The target is proteasome subunit beta type-4 from Saccharomyces cerevisiae.

Target sequence: MDIILGIRVQDSVILASSKAVTRGISVLKDSDDKTRQLSPHTLMSFAGEAGDTVQFAEYIQANIQLYSIREDYELSPQAVSSFVRQELAKSIRSRRPYQVNVLIGGYDKKKNKPELYQIDYLGTKVELPYGAHGYSGFYTFSLLDHHYRPDMTTEEGLDLLKLCVQELEKRMPMDFKGVIVKIVDKDGIRQVDDFQAQ

Starting minibinder sequence: PSREELLRNLSYAIETFRRYLEDPSVDLAEALLYVRDFANENKSVEAAISIAKLKNYLQVLAMEPGNEKAKQLIRDTVDRLQELVEEERARQ

The two are predicted to dock like this:
Amino acid sequence: MDIILGIRVQDSVILASSKAVTRGISVLKDSDDKTRQLSPHTLMSFAGEAGDTVQFAEYIQANIQLYSIREDYELSPQAVSSFVRQELAKSIRSRRPYQVNVLIGGYDKKKNKPELYQIDYLGTKVELPYGAHGYSGFYTFSLLDHHYRPDMTTEEGLDLLKLCVQELEKRMPMDFKGVIVKIVDKDGIRQVDDFQAQ
Amino acid sequence: PSREELLRNLSYAIETFRRYLEDPSVDLAEALLYVRDFANENKSVEAAISIAKLKNYLQVLAMEPGNEKAKQLIRDTVDRLQELVEEERARQ
């Protein structure tokens, strides 16, 4: 079961994704990165049907990056999220829809604001203070509801994320092999190298 | 879609979710699209969180049909969506 979580705090968006790739009872990989950078200040994480997720994510990445080259312009996180929503909304009407759910974390340099979008495979888009899909949300949303504050610092957001990952480690039936954590802020995208949920 | 159409469609979706809780053979496809439309057009943070919760819980219940905690959380969320419909209608 893939985990994708997002927390938008005062000056950044934090995205966490599970490292395991599993087929049946076998763990095929324990270092999988379920994100793609779409632009310098926009990152997308993805979960869903095997074979669909990376294919969809790379399709989106190619289109956003081509636009950026042609127009010499970085799309806002809102504009990126609208494109992704449109593609999933088209997909649901096709013969074989992409069964992919995404989180988009971005920093809008013109507004000086972090933004977090949750988009499901139907093309439902909402901007949220925290987001997750499926079991990730089922086990963590009450904890997030209780502890979240909109004025949290990035460090406080990472502490809240640790609580979420600890709950998931306790509840999830399979070992997801920890998470990769990335932060999007005014300076771009970086990975948290020493993240430990314990 | 007009404001009245969005509210009418969301009310239909709410009733459909309630029927689903009693009869899991009820098809949710149209109801989910109506929730999507309301969420995309309405910019309420509370509505956005409620809709996100509903979708997460429905996904869990679809995989674990006997999960009573998921059923109760869906019921609570649907009740909250009903309150939002009533609040929106009262604003006029």

Every structure and binding outcome described here is a computed prediction, and none has been measured.

The first design applies Y57V to the starting binder, which serves as the parent sequence until a better design replaces it. Y57, on helix 3, rests against target F138. With Y57V, predicted binding stays about where it was, and the mutation is not kept. V57 still reaches F138, but the binder shifts, losing contacts with target P129, F141 and D145 while gaining others at L122 and G123. These changes may roughly cancel.

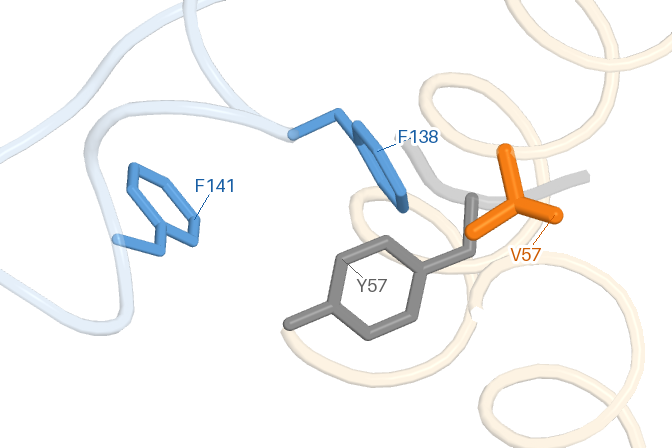
Y57V beside target F138 and F141, with the old side chain in gray, the new one in orange and target residues in blue. In every panel, a dashed line is a polar contact in that particular model; the text counts only contacts that most of the models share.

The next design pairs N56F with Q59N on helix 3. N56 hydrogen-bonds to the backbone of target A132 and G134 and touches H133, while binder Q59 also bonds to the G134 backbone. Once both mutations are made, the binder is expected to grip more loosely than the parent sequence does. No reliable pose emerges. Phenylalanine cannot supply those side-chain hydrogen bonds and asparagine has less reach than glutamine, so either could be responsible.

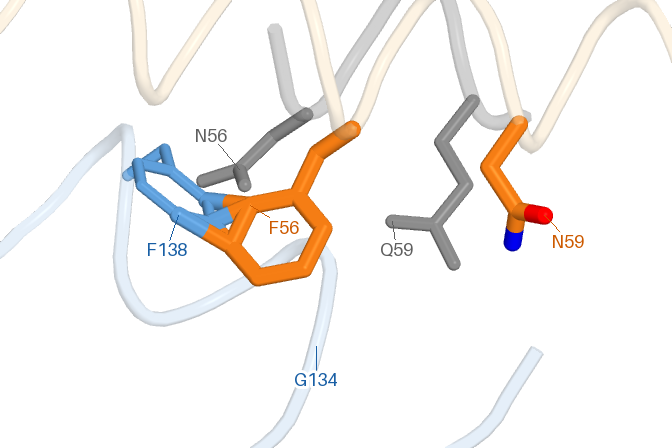
N56F and Q59N near target G134 and F138, with the old binder overlaid on the new pose.

K53Q and Y57M also alter helix 3. K53 lies against target F141 and forms a salt bridge with D145, and binder Y57 contacts target F138. Under these mutations, modelled affinity hardly moves, and the parent sequence stands. M57 keeps the F138 contact, while Q53 has no stable partner. The binder slides, bringing its L33 and R36 onto target L122, which may offset the lost salt bridge.

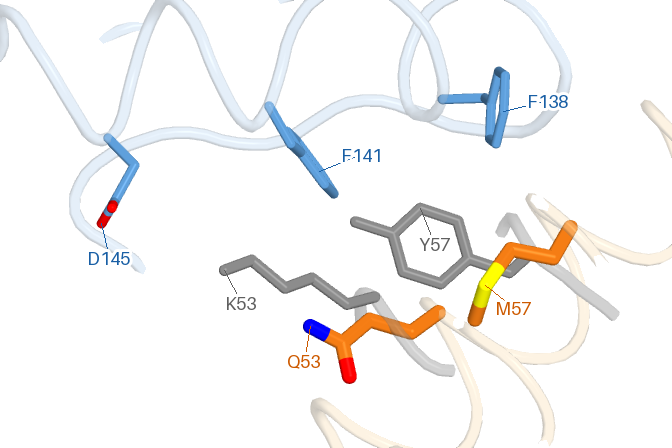
Y57M and K53Q with target F138, F141 and D145.

I49S replaces a helix 3 isoleucine that leans on P129 in a target loop. When it is introduced into the parent sequence, predicted binding is weakened. The binder's placement becomes uncertain, probably because a small, polar serine cannot cover the proline ring as isoleucine does.

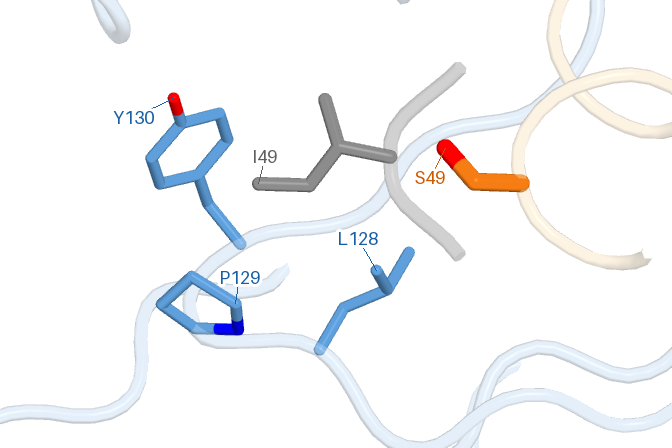
I49S alongside target L128, P129 and Y130.

N56Y comes with A70I. N56 bonds to the target backbone at A132 and G134, whereas A70, on binder helix 4, only grazes target F138. The pair renders the binder less potent in the prediction. There is no dependable pose to inspect. An aromatic ring may be too bulky at position 56, although A70I could contribute.

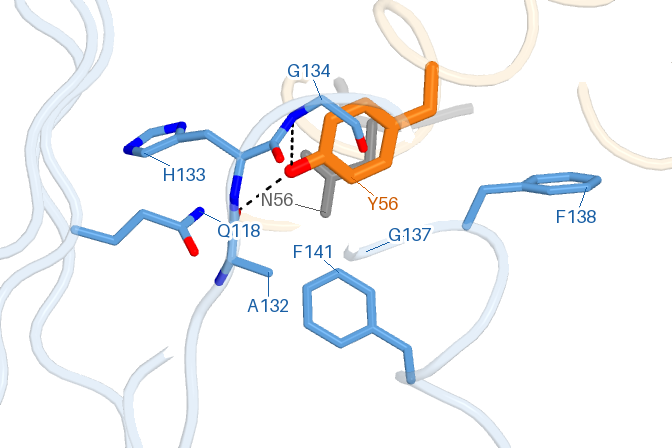
N56Y among target residues including A132, H133, G134 and F141.

The following design combines I49F and E64I. I49 contacts target P129, and E64, in a binder loop, hydrogen-bonds to target Y135. With these mutations, computed binding goes down, and the binder cannot be placed with confidence. Isoleucine cannot replace the glutamate's hydrogen bond, and phenylalanine may fit poorly against the proline, but the two effects cannot be separated.

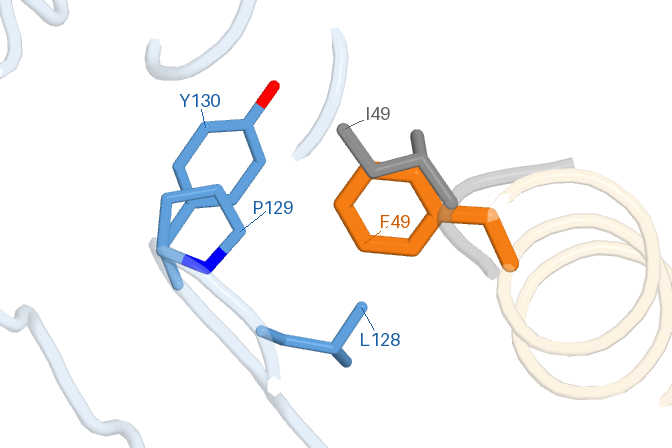
I49F next to target L128, P129 and Y130.

K55Q changes a helix 3 lysine that lies against target D120 and T124 and forms a salt bridge with D120. Once it is made, the binder is predicted to grip far more tightly than the parent sequence does. Q55 stays against D120 and hydrogen-bonds to target Q118, D120 and the T124 backbone. An amide can both donate and accept hydrogen bonds, which likely suits this polar patch better than lysine, a donor only. This design becomes the parent sequence.

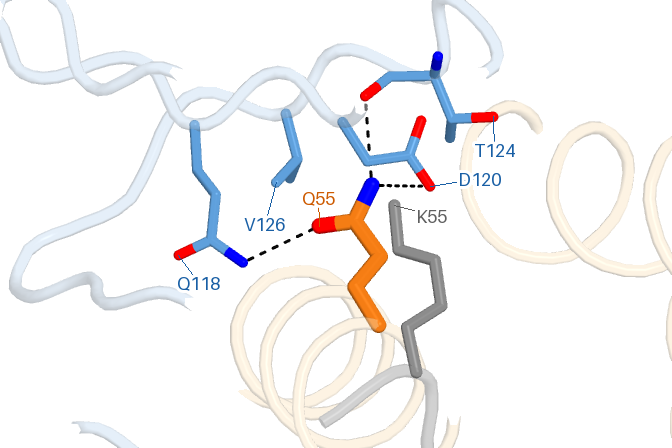
K55Q with target Q118, D120, T124 and V126.

A52S and N67F are tried together. A52, on helix 3, sits against target F141 and bonds through its backbone to target Q118, while binder loop residue N67 skims target F138. Under this pair, predicted affinity moves sharply downward. S52 bonds to Q118 and F67 meets F138, but the binder moves off target P129 and Y130 toward I92 and L122. Losing the alanine's fit against F141, or accommodating the new ring, may cause the shift.

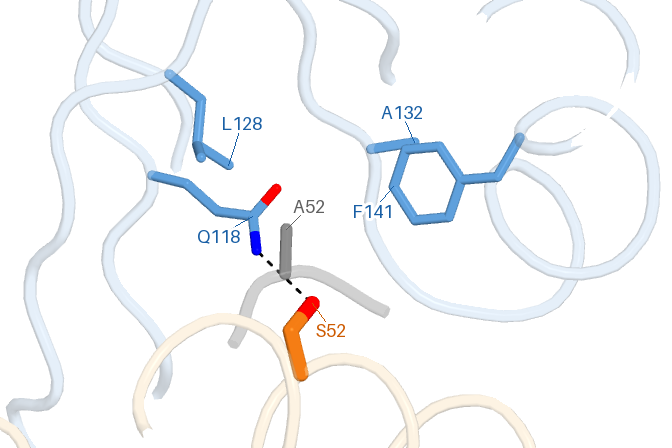
A52S near target Q118, L128, A132 and F141.

Next come N56S and V85L. In the parent sequence, N56 now bonds to the backbone of target A132, H133, G134 and G137 and also touches F141. V85, on binder helix 4, has no lasting target contact. When both mutations are introduced, modelled binding is greatly weakened. S56 bonds to the backbone of target G134 and F138, and the binder leaves target P129 and Y130 for L122. Serine may anchor this sequence less well, though an indirect effect of V85L is possible.

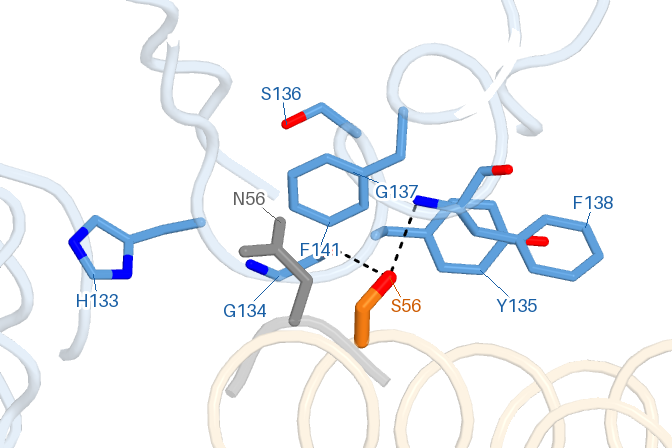
N56S beside target H133 through F138, and F141.

I51S and N56L both fall on helix 3, where I51 touches target V126 and N56 bonds to the target backbone around G134. Together they are predicted to render the binder much less potent. S51 only brushes target D120 and T124, and L56 rests on target G137, F138 and F141 without hydrogen bonds. The binder again drifts toward target L122. Leucine is close to asparagine in size, so lost polarity is a plausible cause, as is the lost V126 contact.

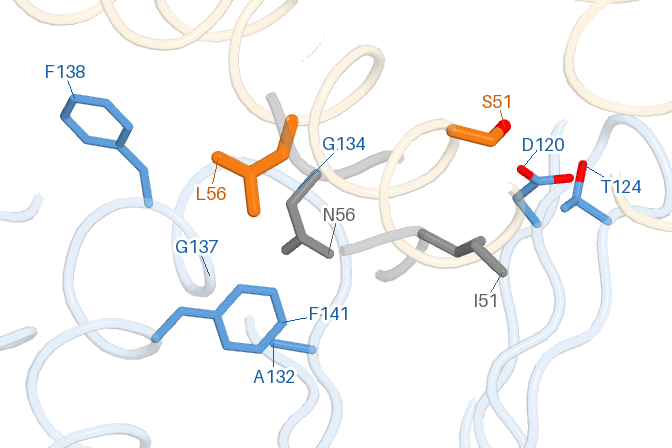
N56L and I51S with target residues including D120, T124, G137, F138 and F141.

Another design joins N56A to M63K, changing the backbone-binding asparagine and a helix 3 methionine that lies on target Y135. With this combination, expected binding falls steeply. A56 touches only target G134, K63 contacts target M1 and Y135, and the binder slips away from target P129 and Y130. Since K63 preserves the Y135 contact, the missing hydrogen bonds at position 56 seem the likelier explanation.

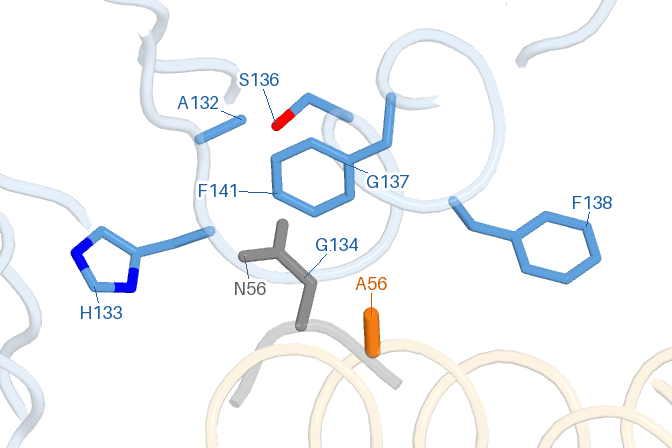
N56A near target residues including A132, G134, G137 and F141.

N56Y is now paired with Q59Y. Both original residues bond to the backbone of target G134, and Q59 also bonds to target H133. Once the tyrosines are in place, the binder is expected to hold the target far more loosely than the parent sequence does. Its pose is unresolved, as in the earlier designs with a ring at position 56. Crowding against the target backbone is a reasonable inference.

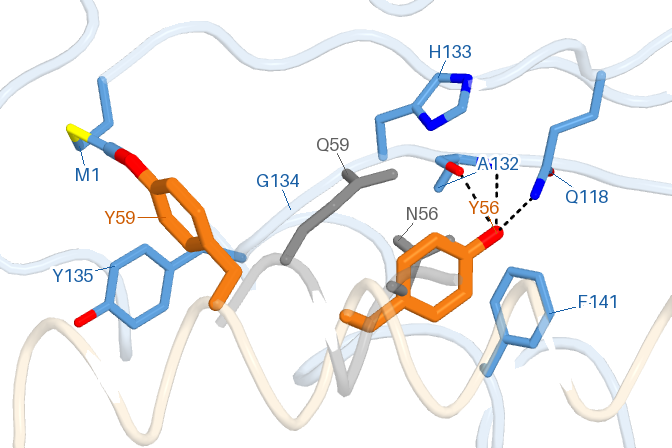
N56Y and Q59Y with target residues including A132, H133, G134 and Y135.

L32Y and A52N alter different helices. L32, on helix 2, makes no consistent target contact, while A52 meets target Q118 and F141. Under these mutations, computed affinity moves upward. Y32 lightly touches target T124, and N52 fits against target Q118, L128 and F141 while bonding to the A132 backbone. Binder Y57 also gains contact with F141. Fuller packing around position 52 could explain the gain, but the tyrosine may matter too. Both mutations enter the parent sequence.

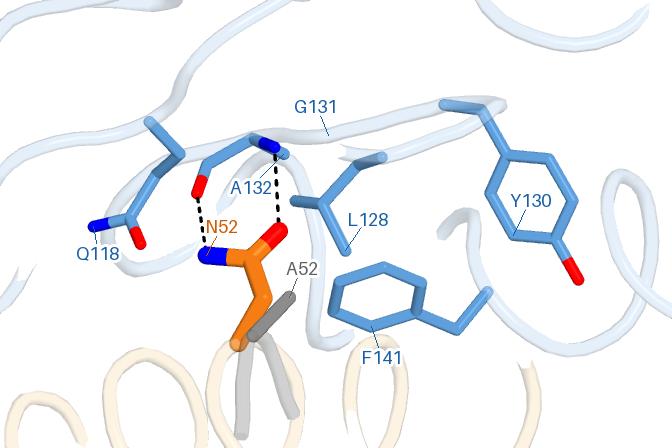
A52N among target residues including Q118, L128, A132 and F141.

On this background, N56S is combined with L73M. N56 retains its bonds to the target backbone around G134, and L73, on binder helix 4, contacts target F138. When the pair is introduced, predicted binding is weakened. M73 still meets F138, but S56 touches target G134 and G137 without hydrogen-bonding, and binder I51 loses target V126. Binder R36 also approaches target R85, a like charge. The missing bonds and this repulsion may both contribute.

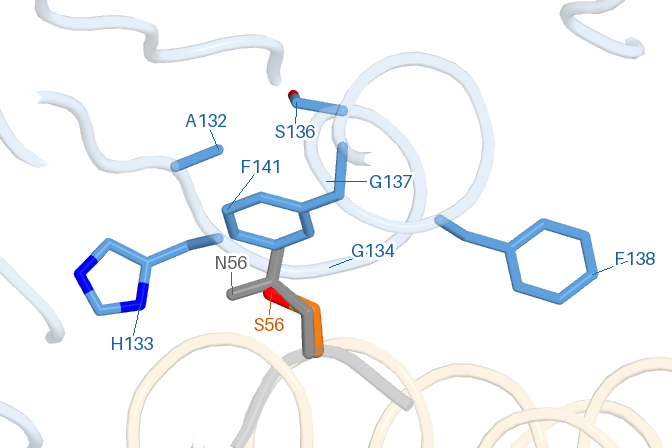
N56S with target residues including H133, G134, G137 and F138.

N56S is then paired with R36G. R36, on helix 2, makes only glancing contact with target K125 and V126, and N56 holds the target backbone as before. These mutations render the binder neither clearly more nor less potent in the prediction, so neither is kept. S56 bonds to the backbone of target G134 and F138, although binder Q59 loses its G134 bond. Binder A29 and Y32 settle on target L122, and binder L33 on target T124, perhaps compensating.

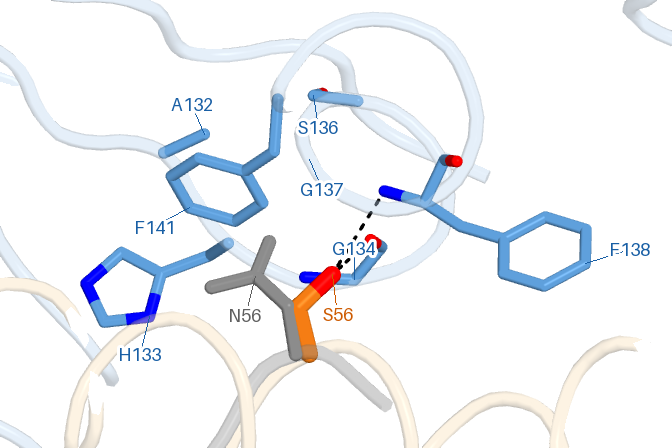
N56S alongside target residues including A132, G134, F138 and F141.

Another design makes N52A and N56S, restoring the original alanine at position 52. N52 contacts target Q118, L128 and F141, and both asparagines bond to the target A132 backbone. With the two mutations, predicted binding goes up slightly. A52 regains its backbone bond to Q118, while S56 bonds to the backbone of target G134, G137 and F138 and touches H133 and F141. Binder Y32 now lies against target T124, whose backbone again bonds to binder Q55. The smaller side chains may together let the helix seat more comfortably. This design becomes the parent sequence.

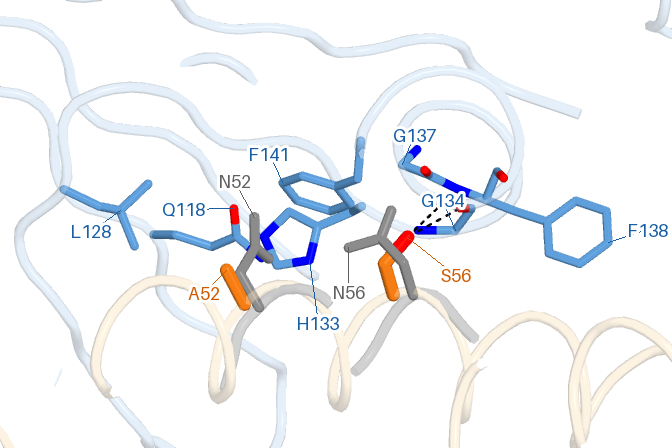
N56S and N52A with target residues including Q118, G134, G137, F138 and F141.

Y32M and N40L change helix 2, where Y32 rests on target L122 and T124 and N40 has no regular target partner. Once they are made, the binder is expected to grip about as tightly as the parent sequence, which is retained. M32 only skims T124, and L40 finds no steady contact. Binder S56 trades its backbone bond at target F138 for one at A132. The contacts do not clearly explain why losing the tyrosine's packing costs so little.

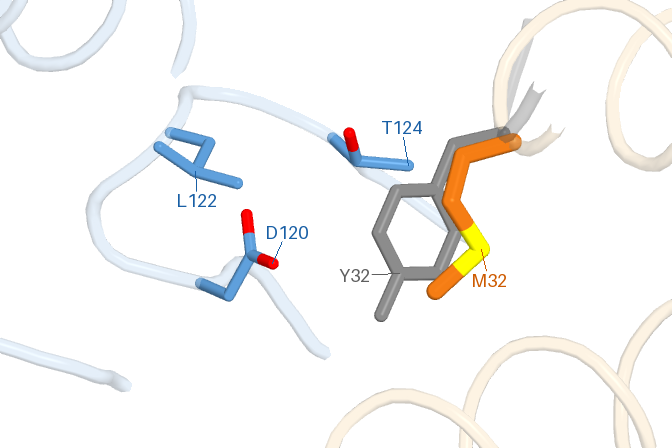
Y32M near target D120, L122 and T124.

The best design overall carries L32Y, K55Q and N56S, and it is predicted to bind far better than the starting binder, with a confidently modelled interface.

Final sequence: PSREELLRNLSYAIETFRRYLEDPSVDLAEAYLYVRDFANENKSVEAAISIAKLQSYLQVLAMEPGNEKAKQLIRDTVDRLQELVEEERARQ

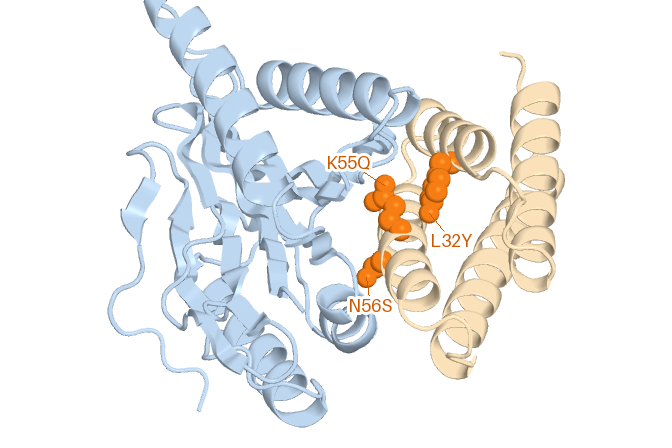
The whole final complex, with the target in pale blue, the binder in pale orange and side chains that differ from the start as orange spheres.

The predictions favor a binder whose helix 3 carries the interface, with neutral hydrogen-bonding side chains at its center. The clearest preference is for glutamine over lysine at position 55, facing target Q118, D120 and T124. Position 56 favors a compact polar residue that can bond to the target backbone around G134, supported by binder Q59. Asparagine serves in several backgrounds, whereas serine depends on the rest of the sequence and does best alongside binder Y32 and A52.

Around this center, the favored designs offer mostly nonpolar packing. Binder V45 and I49 cover target P129, binder I51 meets target V126, and binder A52 meets target F141. Binder Y57, V60, M63 and helix 4 cover the patch formed by target Y135 and F138. Binder K53 and E64 add polar links to target D145 and Y135, respectively. Positions 32, 53 and 57 tolerate some substitution, though the changes at the latter two come with a shifted pose.

The predictions argue against serine at position 49. Less directly, because the mutations come in pairs, they also disfavor phenylalanine at 49, serine at 52, and aromatic or nonpolar residues at 56. Several of the largest predicted losses accompany a slide toward target L122, so contacts there are best added while keeping the binder seated on target P129 and Y130.